# Designing an antibody Fv against a DUF669 protein

The target is a DUF669 domain-containing protein from a Planctomycetota bacterium.

Target sequence: MKLDFSTIEDSESFISIPEGTYLCRIAEVRESLTRDGSPRWSLRLEVAEGDYAGRTAAWDSLVFSERGLPRVKHVLALLGFDVTGTVELLPGDLVDLRARAQCMIEEYEDRLTGKRQRRLRVPYSGYESANGNGNGRHR

Starting Fv, each chain numbered sequentially: VH: EVQLVQSGAEVKKPGESLKISCKGSGYSFTSYAIGWVRQMPGKGLEWMGFIDPSDSDTNYAPSFQGQVTISADKSISTAYLQWSSLKASDTAMYYCARINTGNEYIYLDSWGQGTLVTVSS VL: DIQMTQSPSSLSASVGDRVTITCRASQSIYNYLAWYQQKPGKAPKLLIYAARILQSGVPSRFSGSGSGTDFTLTISSLQPEDFATYYCQQDEKRPLTFGQGTKVEIK

The predicted pose of the binder on its target:
């Protein structure tokens, strides 16, 4: 069976690209809190190149809790930050930075509607450095 | 600017039907659920339920299940609250509100001006 | 259902006073709490969500605190336009529930 999906619209509210690893740009950072009150930044990752360029690949969370800081440090290092000492950081400092991100389907329950939904997420170890020097130094 | 504009005040008799409206503008209507809140005269706020305008899925607070109908017409960015047979105890102010669910919190970030419904003989 | 109990039911205060309103949940709601202001004859307005995050455009004299079951809304220096009724609302579990309200009157 041959199927041509080139004329079929993607679901806007769920998954817009297949699972895979993509070069992504951080298009947007939204501040919030976790359930226990820790600061959280939600990153909107946009595909930077290839057939899916411009599409939202995934949302990822950076959690600024004691347990979450090791991942934050890892991700910031991959984005080009010097994480050997004190870092002063604003959400806007992450915008337009690039990384390769593994995007995998996650099922979740919407807290308002109770519906099972699917989305693309970046697993804990799902980031890699951008191919080549895609990010500038951060100060 | 996000706006929710509700239909005007209503004076009705017991047993009559009623459908009040809430029109959203300044945002993507299907991207946010619309909730309804009752405020009886001199009383506090009561959650009634909500609709997801993208697929018309509805949810009612237990005390309102079977008492009202929540609906939407996404082609005109409008949500509705409807009674098939009004009672005097339905006399209240009714608010619609946009439900923000970003970052897992659920809160009502924009409210309509309210529709006063008076049911008396 | 999670019951939300506010105290006091009403209070009177002078312009410039620090005002504290409390909200208690019947079980832990973590930080899933919002605060609303309703002026007489007007629709409610969101002040705070997630217990302490100030909504855009809300004056900085408003602040929220607490977690678990006990929450506080504080107005650091009461202004004449703060005459209103204040409601807390939990979003930990459906149905969403509101506190009964706290009426703030300006002396």
């Amino acid at each position: 069976m041959k199927l041509d999906f080139s004329t079929i619209e993607d679901s806007e509210s769920f998954i817009s690209i297949p699972e895979g690893t993509y070069l992504c740009r951080i298009a947007e950072v939204r501040e919030s809190l976790t359930r226990d009150g820790s600061p959280r930044w939600s990153l909107r990752l946009e595909v930077a190149e290839g057939d899916y360029a411009g599409r939202t690949a995934a949302w990822d969370s950076l959690v600024f809790s004691e347990r979450g800081l090791p991942r934050v440090k890892h991700v910031l290092a991959l984005l080009g930050f010097d994480v050997t000492g004190t870092v002063e950081l604003l959400p806007g400092d992450l915008v337009d930075l690039r990384a390769r991100a593994q995007c995998m389907i996650e099922e979740y329950e919407d807290r308002l509607t109770g519906k099972r939904q699917r989305r693309l997420r970046v697993p804990y170890s799902g980031y890699e450095s951008a191919n080549g020097n895609g990010n500038g130094r951060h100060r | 600017e996000v706006q929710l504009v509700q239909s005007g005040a209503e004076v009705k008799k017991p047993g009559e039907s009623l459908k009040i409206s809430c029109k959203g503008s300044g945002y993507s209507f299907t991207s946010y659920a619309i909730g309804w809140v009752r405020q009886m005269p001199g009383k506090g706020l009561e959650w009634m339920g909500f609709i997801d305008p993208s697929d018309s899925d509805t949810n009612y607070a237990p005390s309102f299940q079977g008492q009202v109908t929540i609906s939407a017409d996404k082609s005109i960015s409008t949500a509705y609250l409807q009674w098939s047979s009004l009672k005097a105890s339905d006399t209240a102010m009714y608010y619609c509100a946009r439900i923000n669910t970003g970052n897992e919190y659920i809160y009502l970030d924009s409210w309509g001006q309210g529709t006063l419904v008076t049911v008396s003989s | 259902d999670i019951q939300m109990t506010q105290s006091p039911s009403s209070l009177s205060a002078s312009v410039g006073d620090r005002v504290t309103i409390t909200c208690r949940a019947s079980q832990s709601i973590y930080n899933y709490l919002a605060w609303y202001q309703q002026k007489p004859g007007k629709a409610p307005k969101l002040l705070i969500y997630a217990a302490r995050i100030l909504q855009s455009g809300v004056p900085s004299r408003f602040s929220g605190s607490g977690s678990g079951t006990d929450f506080t809304l504080t107005i650091s220096s009461l202004q004449p336009e703060d005459f209103a009724t204040y409601y807390c609302q939990q979003d930990e579990k459906r149905p969403l529930t509101f506190g009964q309200g706290t009426k703030v009157e300006i002396k």

All structures and binding changes here are computed predictions, not measurements.

## Light CDR3 and the heavy loops

May I ask whether the light R94K variant is expected to bind worse than the starting design?

Prediction: No, it should bind better, and it becomes the reference, the best design so far. Light Arg94 only grazes target Leu112, whereas lysine hydrogen-bonds to its backbone, which probably explains the gain.

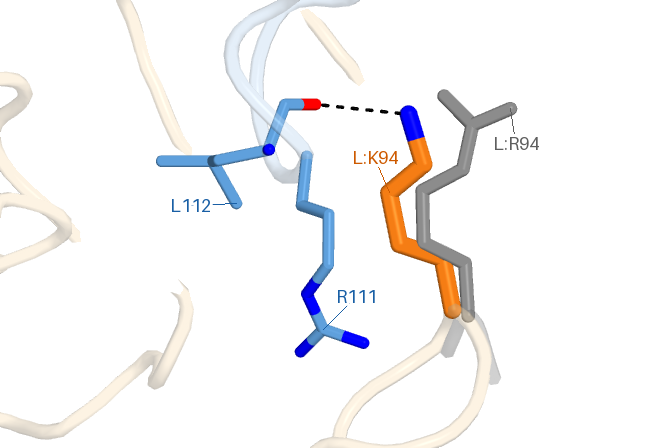
Light R94K near target Arg111 and Leu112, with the old binder laid onto the new pose (old side chain gray, new orange, target blue). Only one of the repeated predictions is pictured each time, with dashes for its possible hydrogen bonds; some don't hold up in repeat predictions, and the text doesn't count them.

Is heavy R98Q + heavy E104K + light K94Q likely to hurt the interaction?

Prediction: Yes, it likely does, so the reference stands. Heavy Glu104 forms a salt bridge with target Arg40, which lysine might repel, and the newly gained light Lys94 is removed too. The variant cannot be placed reliably, so its contacts are unknown.

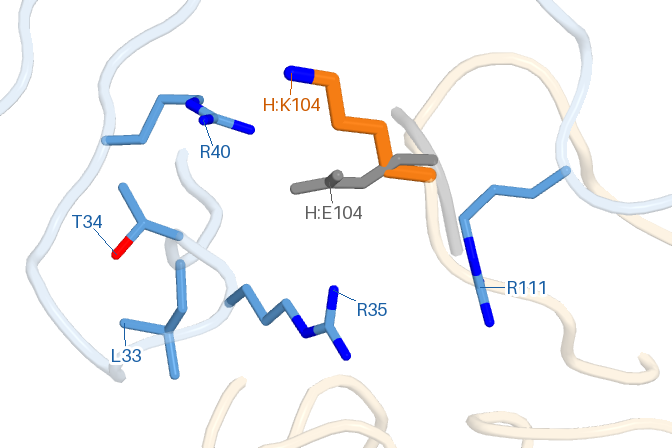
Heavy E104K near target Arg35, Arg40 and Arg111.

Does heavy F50I + R98N + T101R retain, exceed or fall short of the reference's predicted binding?

Prediction: It falls far short and is dropped. In the reference, heavy Phe50 and Thr101 rest against target Leu112, and the threonine hydrogen-bonds to target Asp110. Disturbing that patch may be costly, but there is no dependable model of the new complex.

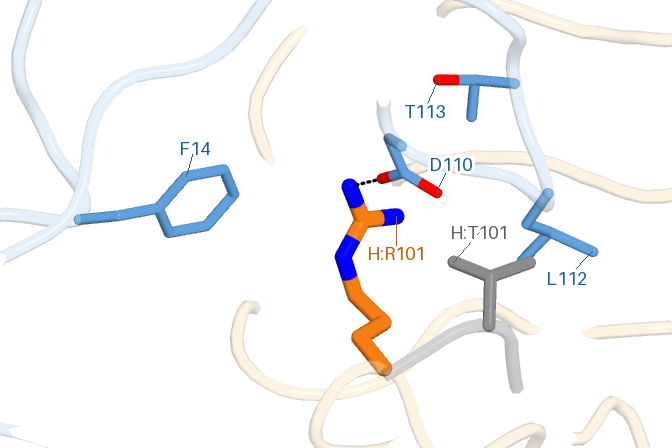
Heavy T101R near target Asp110, Leu112 and Thr113.

## Light CDR2 and heavy CDR3

Should we expect light R52F to bind worse than the reference?

Prediction: No, about the same, and light Arg52 stays. Both side chains lie against target Leu33, suggesting that arginine's hydrocarbon stem serves as well as a ring.

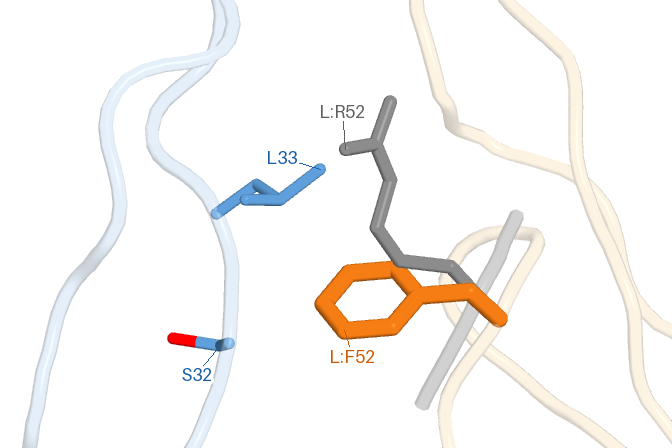
Light R52F near target Ser32 and Leu33.

Could you tell me whether heavy G102S is likely to hurt the interaction?

Prediction: No, it probably stays the same, and the reference is unchanged. Glycine and serine alike only brush target Glu12, so the hydroxyl appears to add little.

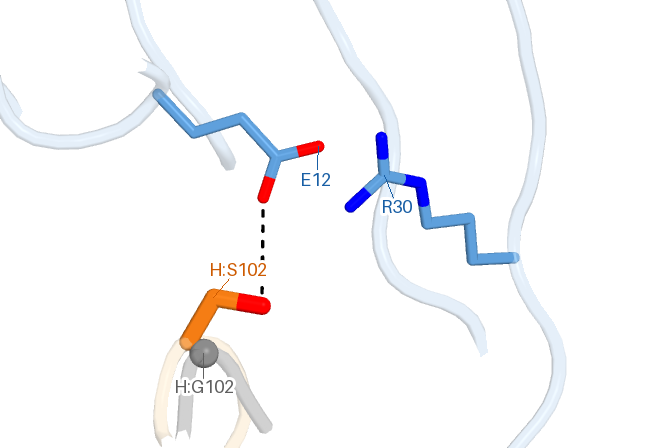
Heavy G102S near target Glu12 and Arg30.

## Around target Arg35 and Arg111

How does heavy Y27W + heavy I99V + light E92Q compare with the reference in predicted binding?

Prediction: It falls short and is discarded. Glutamine cannot keep light Glu92's salt bridge to target Arg35, and valine shortens heavy Ile99, which touches target Leu112. Either could matter, though the variant's placement is too uncertain to tell.

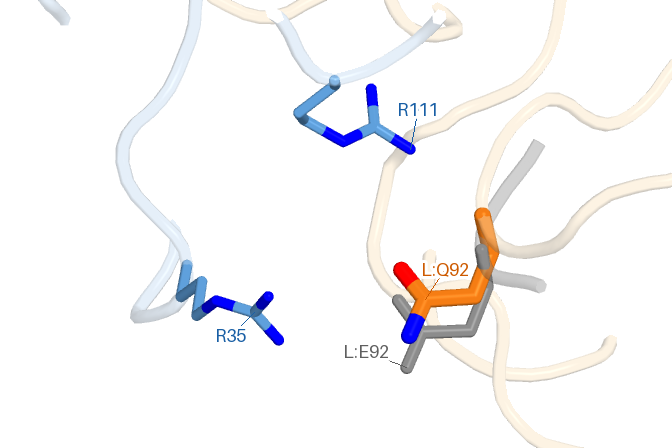
Light E92Q near target Arg35 and Arg111.

Is heavy T101S + heavy Y105D + light D91Y expected to bind worse than the reference?

Prediction: No, it should bind better, and all three replacements carry forward. Heavy Thr101's hydrogen bond to target Asp110 goes, as do heavy Tyr105's to the target Leu33 backbone and light Asp91's salt bridge to target Arg111. Light Tyr91 keeps the backbone hydrogen bond to that arginine.

The binder also shifts: light Ala50 and Ile53 meet target Leu33, and light Arg52 hydrogen-bonds to the backbone of target Gly37. This new seating may outweigh the losses.

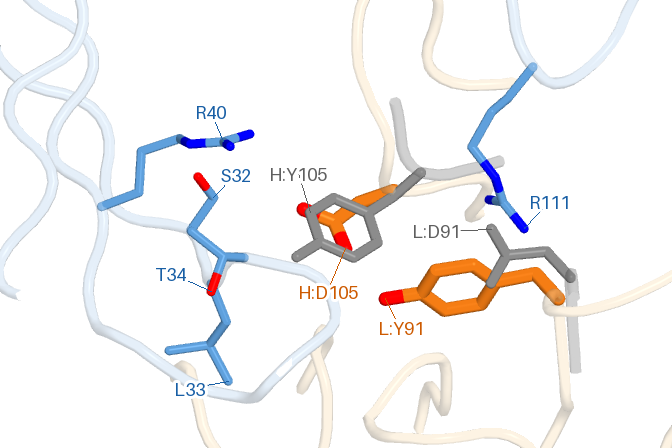
Heavy Y105D + light D91Y near target Ser32, Leu33 and Arg111.

Would heavy S31R + light Y30R + light E92G be likely to weaken the interaction?

Prediction: Yes, severely, so the reference holds. Light Gly92 gives up glutamate's salt bridges to target Arg35 and Arg111, while light Arg30 puts positive charge beside target Arg35. That mismatch plausibly outweighs heavy Arg31's new contact with target Phe14.

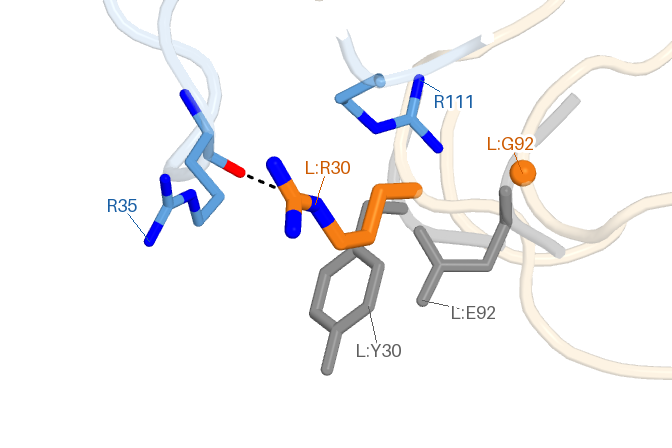
Light Y30R + E92G near target Arg35 and Arg111.

## Along the target's strands

Does heavy G102F + light Y30A + light Y32N match, exceed or trail the reference's modelled binding?

Prediction: It exceeds it and becomes the reference. Where glycine has no lasting contact, heavy Phe102 lies against target Arg30, Ser42 and Trp59. Replacing the light tyrosines meanwhile loosens contact with target Arg35 and Arg111. The new ring may cover surface that glycine and serine cannot reach, though its effect is not isolated.

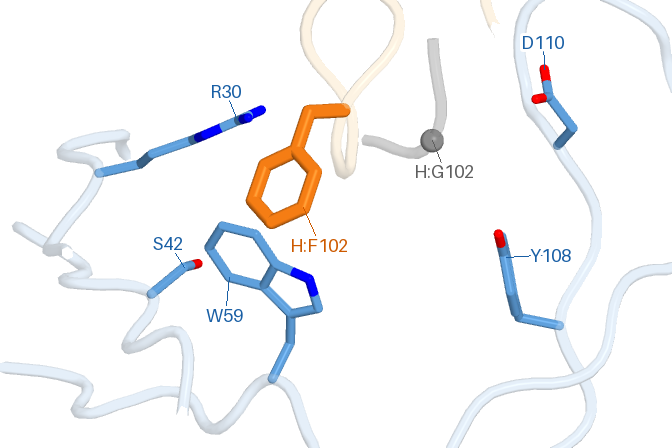
Heavy G102F near target Arg30, Ser42 and Trp59.

May I ask whether light I53A is predicted to bind worse than the reference?

Prediction: Yes, far worse, so light Ile53 stays. Isoleucine spans target Glu31, Ser32 and Leu33, while alanine reaches only the serine. Heavy Phe102 also loses touch with target Arg30 and Ser42, suggesting that the branched side chain steadies the wider interface.

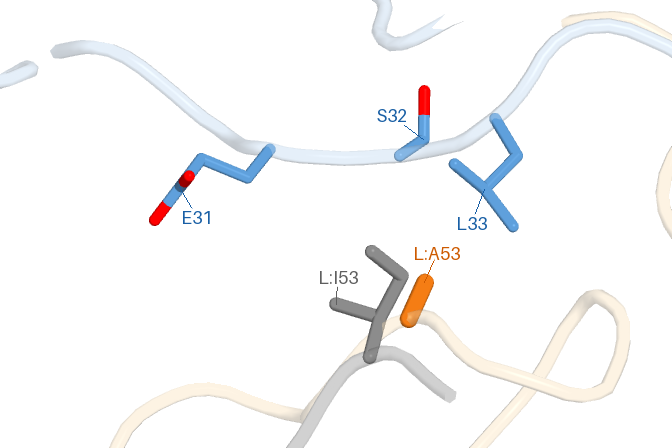
Light I53A near target Glu31, Ser32 and Leu33.

Is heavy N103L likely to harm the interaction?

Prediction: No, it should actually help, and it is kept. Leucine loses asparagine's hydrogen bond to target Ser42 but stays against target Arg40. The benefit may be indirect: heavy Asn100 gains a hydrogen bond to target Arg30, and heavy Glu104 a salt bridge to target Arg35.

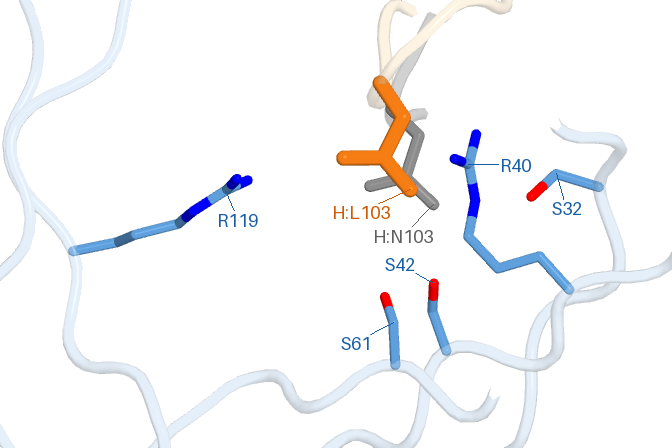
Heavy N103L near target Arg40 and Ser42.

## Heavy CDR2 and other contact loops

Does heavy F50I + D52N + E104V retain, exceed or fall short of the reference's computed binding?

Prediction: It falls far short and is set aside. Heavy Ile50 loses the ring's contact with target Leu112, while heavy Asn52 and Val104 forfeit salt bridges to target Lys115 and Arg35, respectively. The binder shifts, and heavy Asp55 also parts from target Lys115. These losses probably act together.

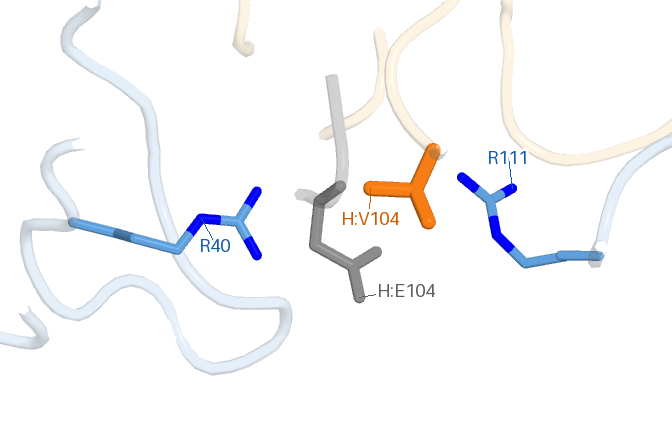
Heavy E104V near target Arg40 and Arg111, with the old binder laid onto the new pose.

Should we expect heavy F102T + heavy E104W + light N32W to bind worse than the reference?

Prediction: Yes, worse, and the reference remains. Heavy Thr102 loses the phenylalanine's contacts, and heavy Trp104 leans on target Arg40 without glutamate's salt bridge to target Arg35. Light Trp32 settles against target Thr34 and Arg35, apparently too little compensation.

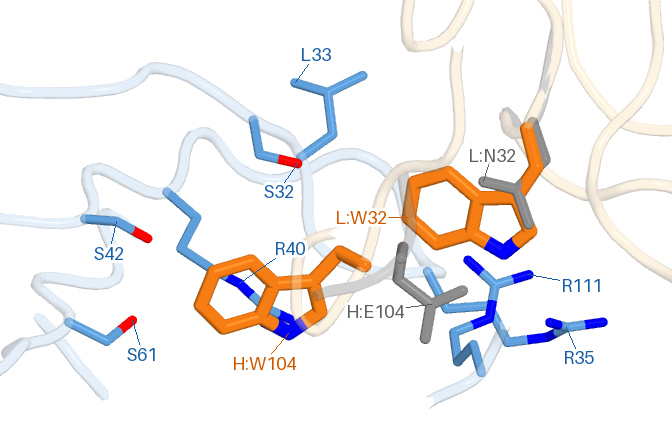
Heavy E104W + light N32W near target Arg35, Arg40 and Arg111.

Could you let me know whether heavy S54Q is likely to hurt the interaction?

Prediction: No, it probably stays the same, so heavy Ser54 remains. Serine has no consistent partner, and glutamine merely skims target Glu12. Light Asn31 loses its hydrogen bond to the target Thr34 backbone, without evident cost.

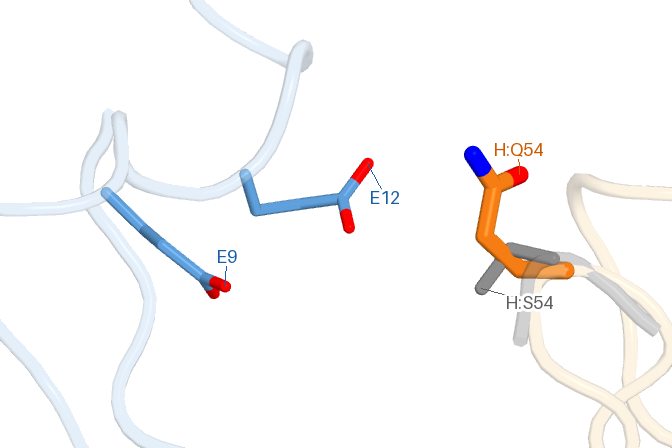
Heavy S54Q near target Glu9 and Glu12.

## The whole interface

The best design carries heavy T101S + G102F + N103L + Y105D and light Y30A + Y32N + D91Y + R94K. Its interface is confidently modelled, and it is predicted to bind far better than the start.

Final Fv: VH: EVQLVQSGAEVKKPGESLKISCKGSGYSFTSYAIGWVRQMPGKGLEWMGFIDPSDSDTNYAPSFQGQVTISADKSISTAYLQWSSLKASDTAMYYCARINSFLEDIYLDSWGQGTLVTVSS VL: DIQMTQSPSSLSASVGDRVTITCRASQSIANNLAWYQQKPGKAPKLLIYAARILQSGVPSRFSGSGSGTDFTLTISSLQPEDFATYYCQQYEKKPLTFGQGTKVEIK

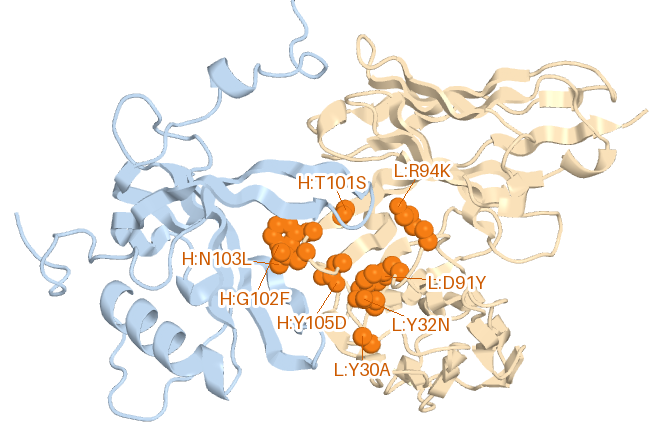
The final complex, target pale blue and binder pale orange, with side chains that differ from the start as orange spheres.

The predictions favor nonpolar bulk along the target's strands, most clearly at light Ile53, along with heavy Leu103 and probably the ring of heavy Phe102. Around target Leu112, they favor keeping hydrophobic heavy Phe50, Ile99 and Ile106, with light Lys94 bonding to its backbone.

They also favor acids facing the target's positive charges: heavy Glu104 and light Glu92 at target Arg35, and heavy Asp52 and Asp55 at target Lys115. These acids are never replaced alone, and light Asp91 appears dispensable, so not every salt bridge need matter. On balance, the predictions argue against removing either glutamate, placing positive charge beside target Arg35, or shrinking light Ile53 or heavy Phe102.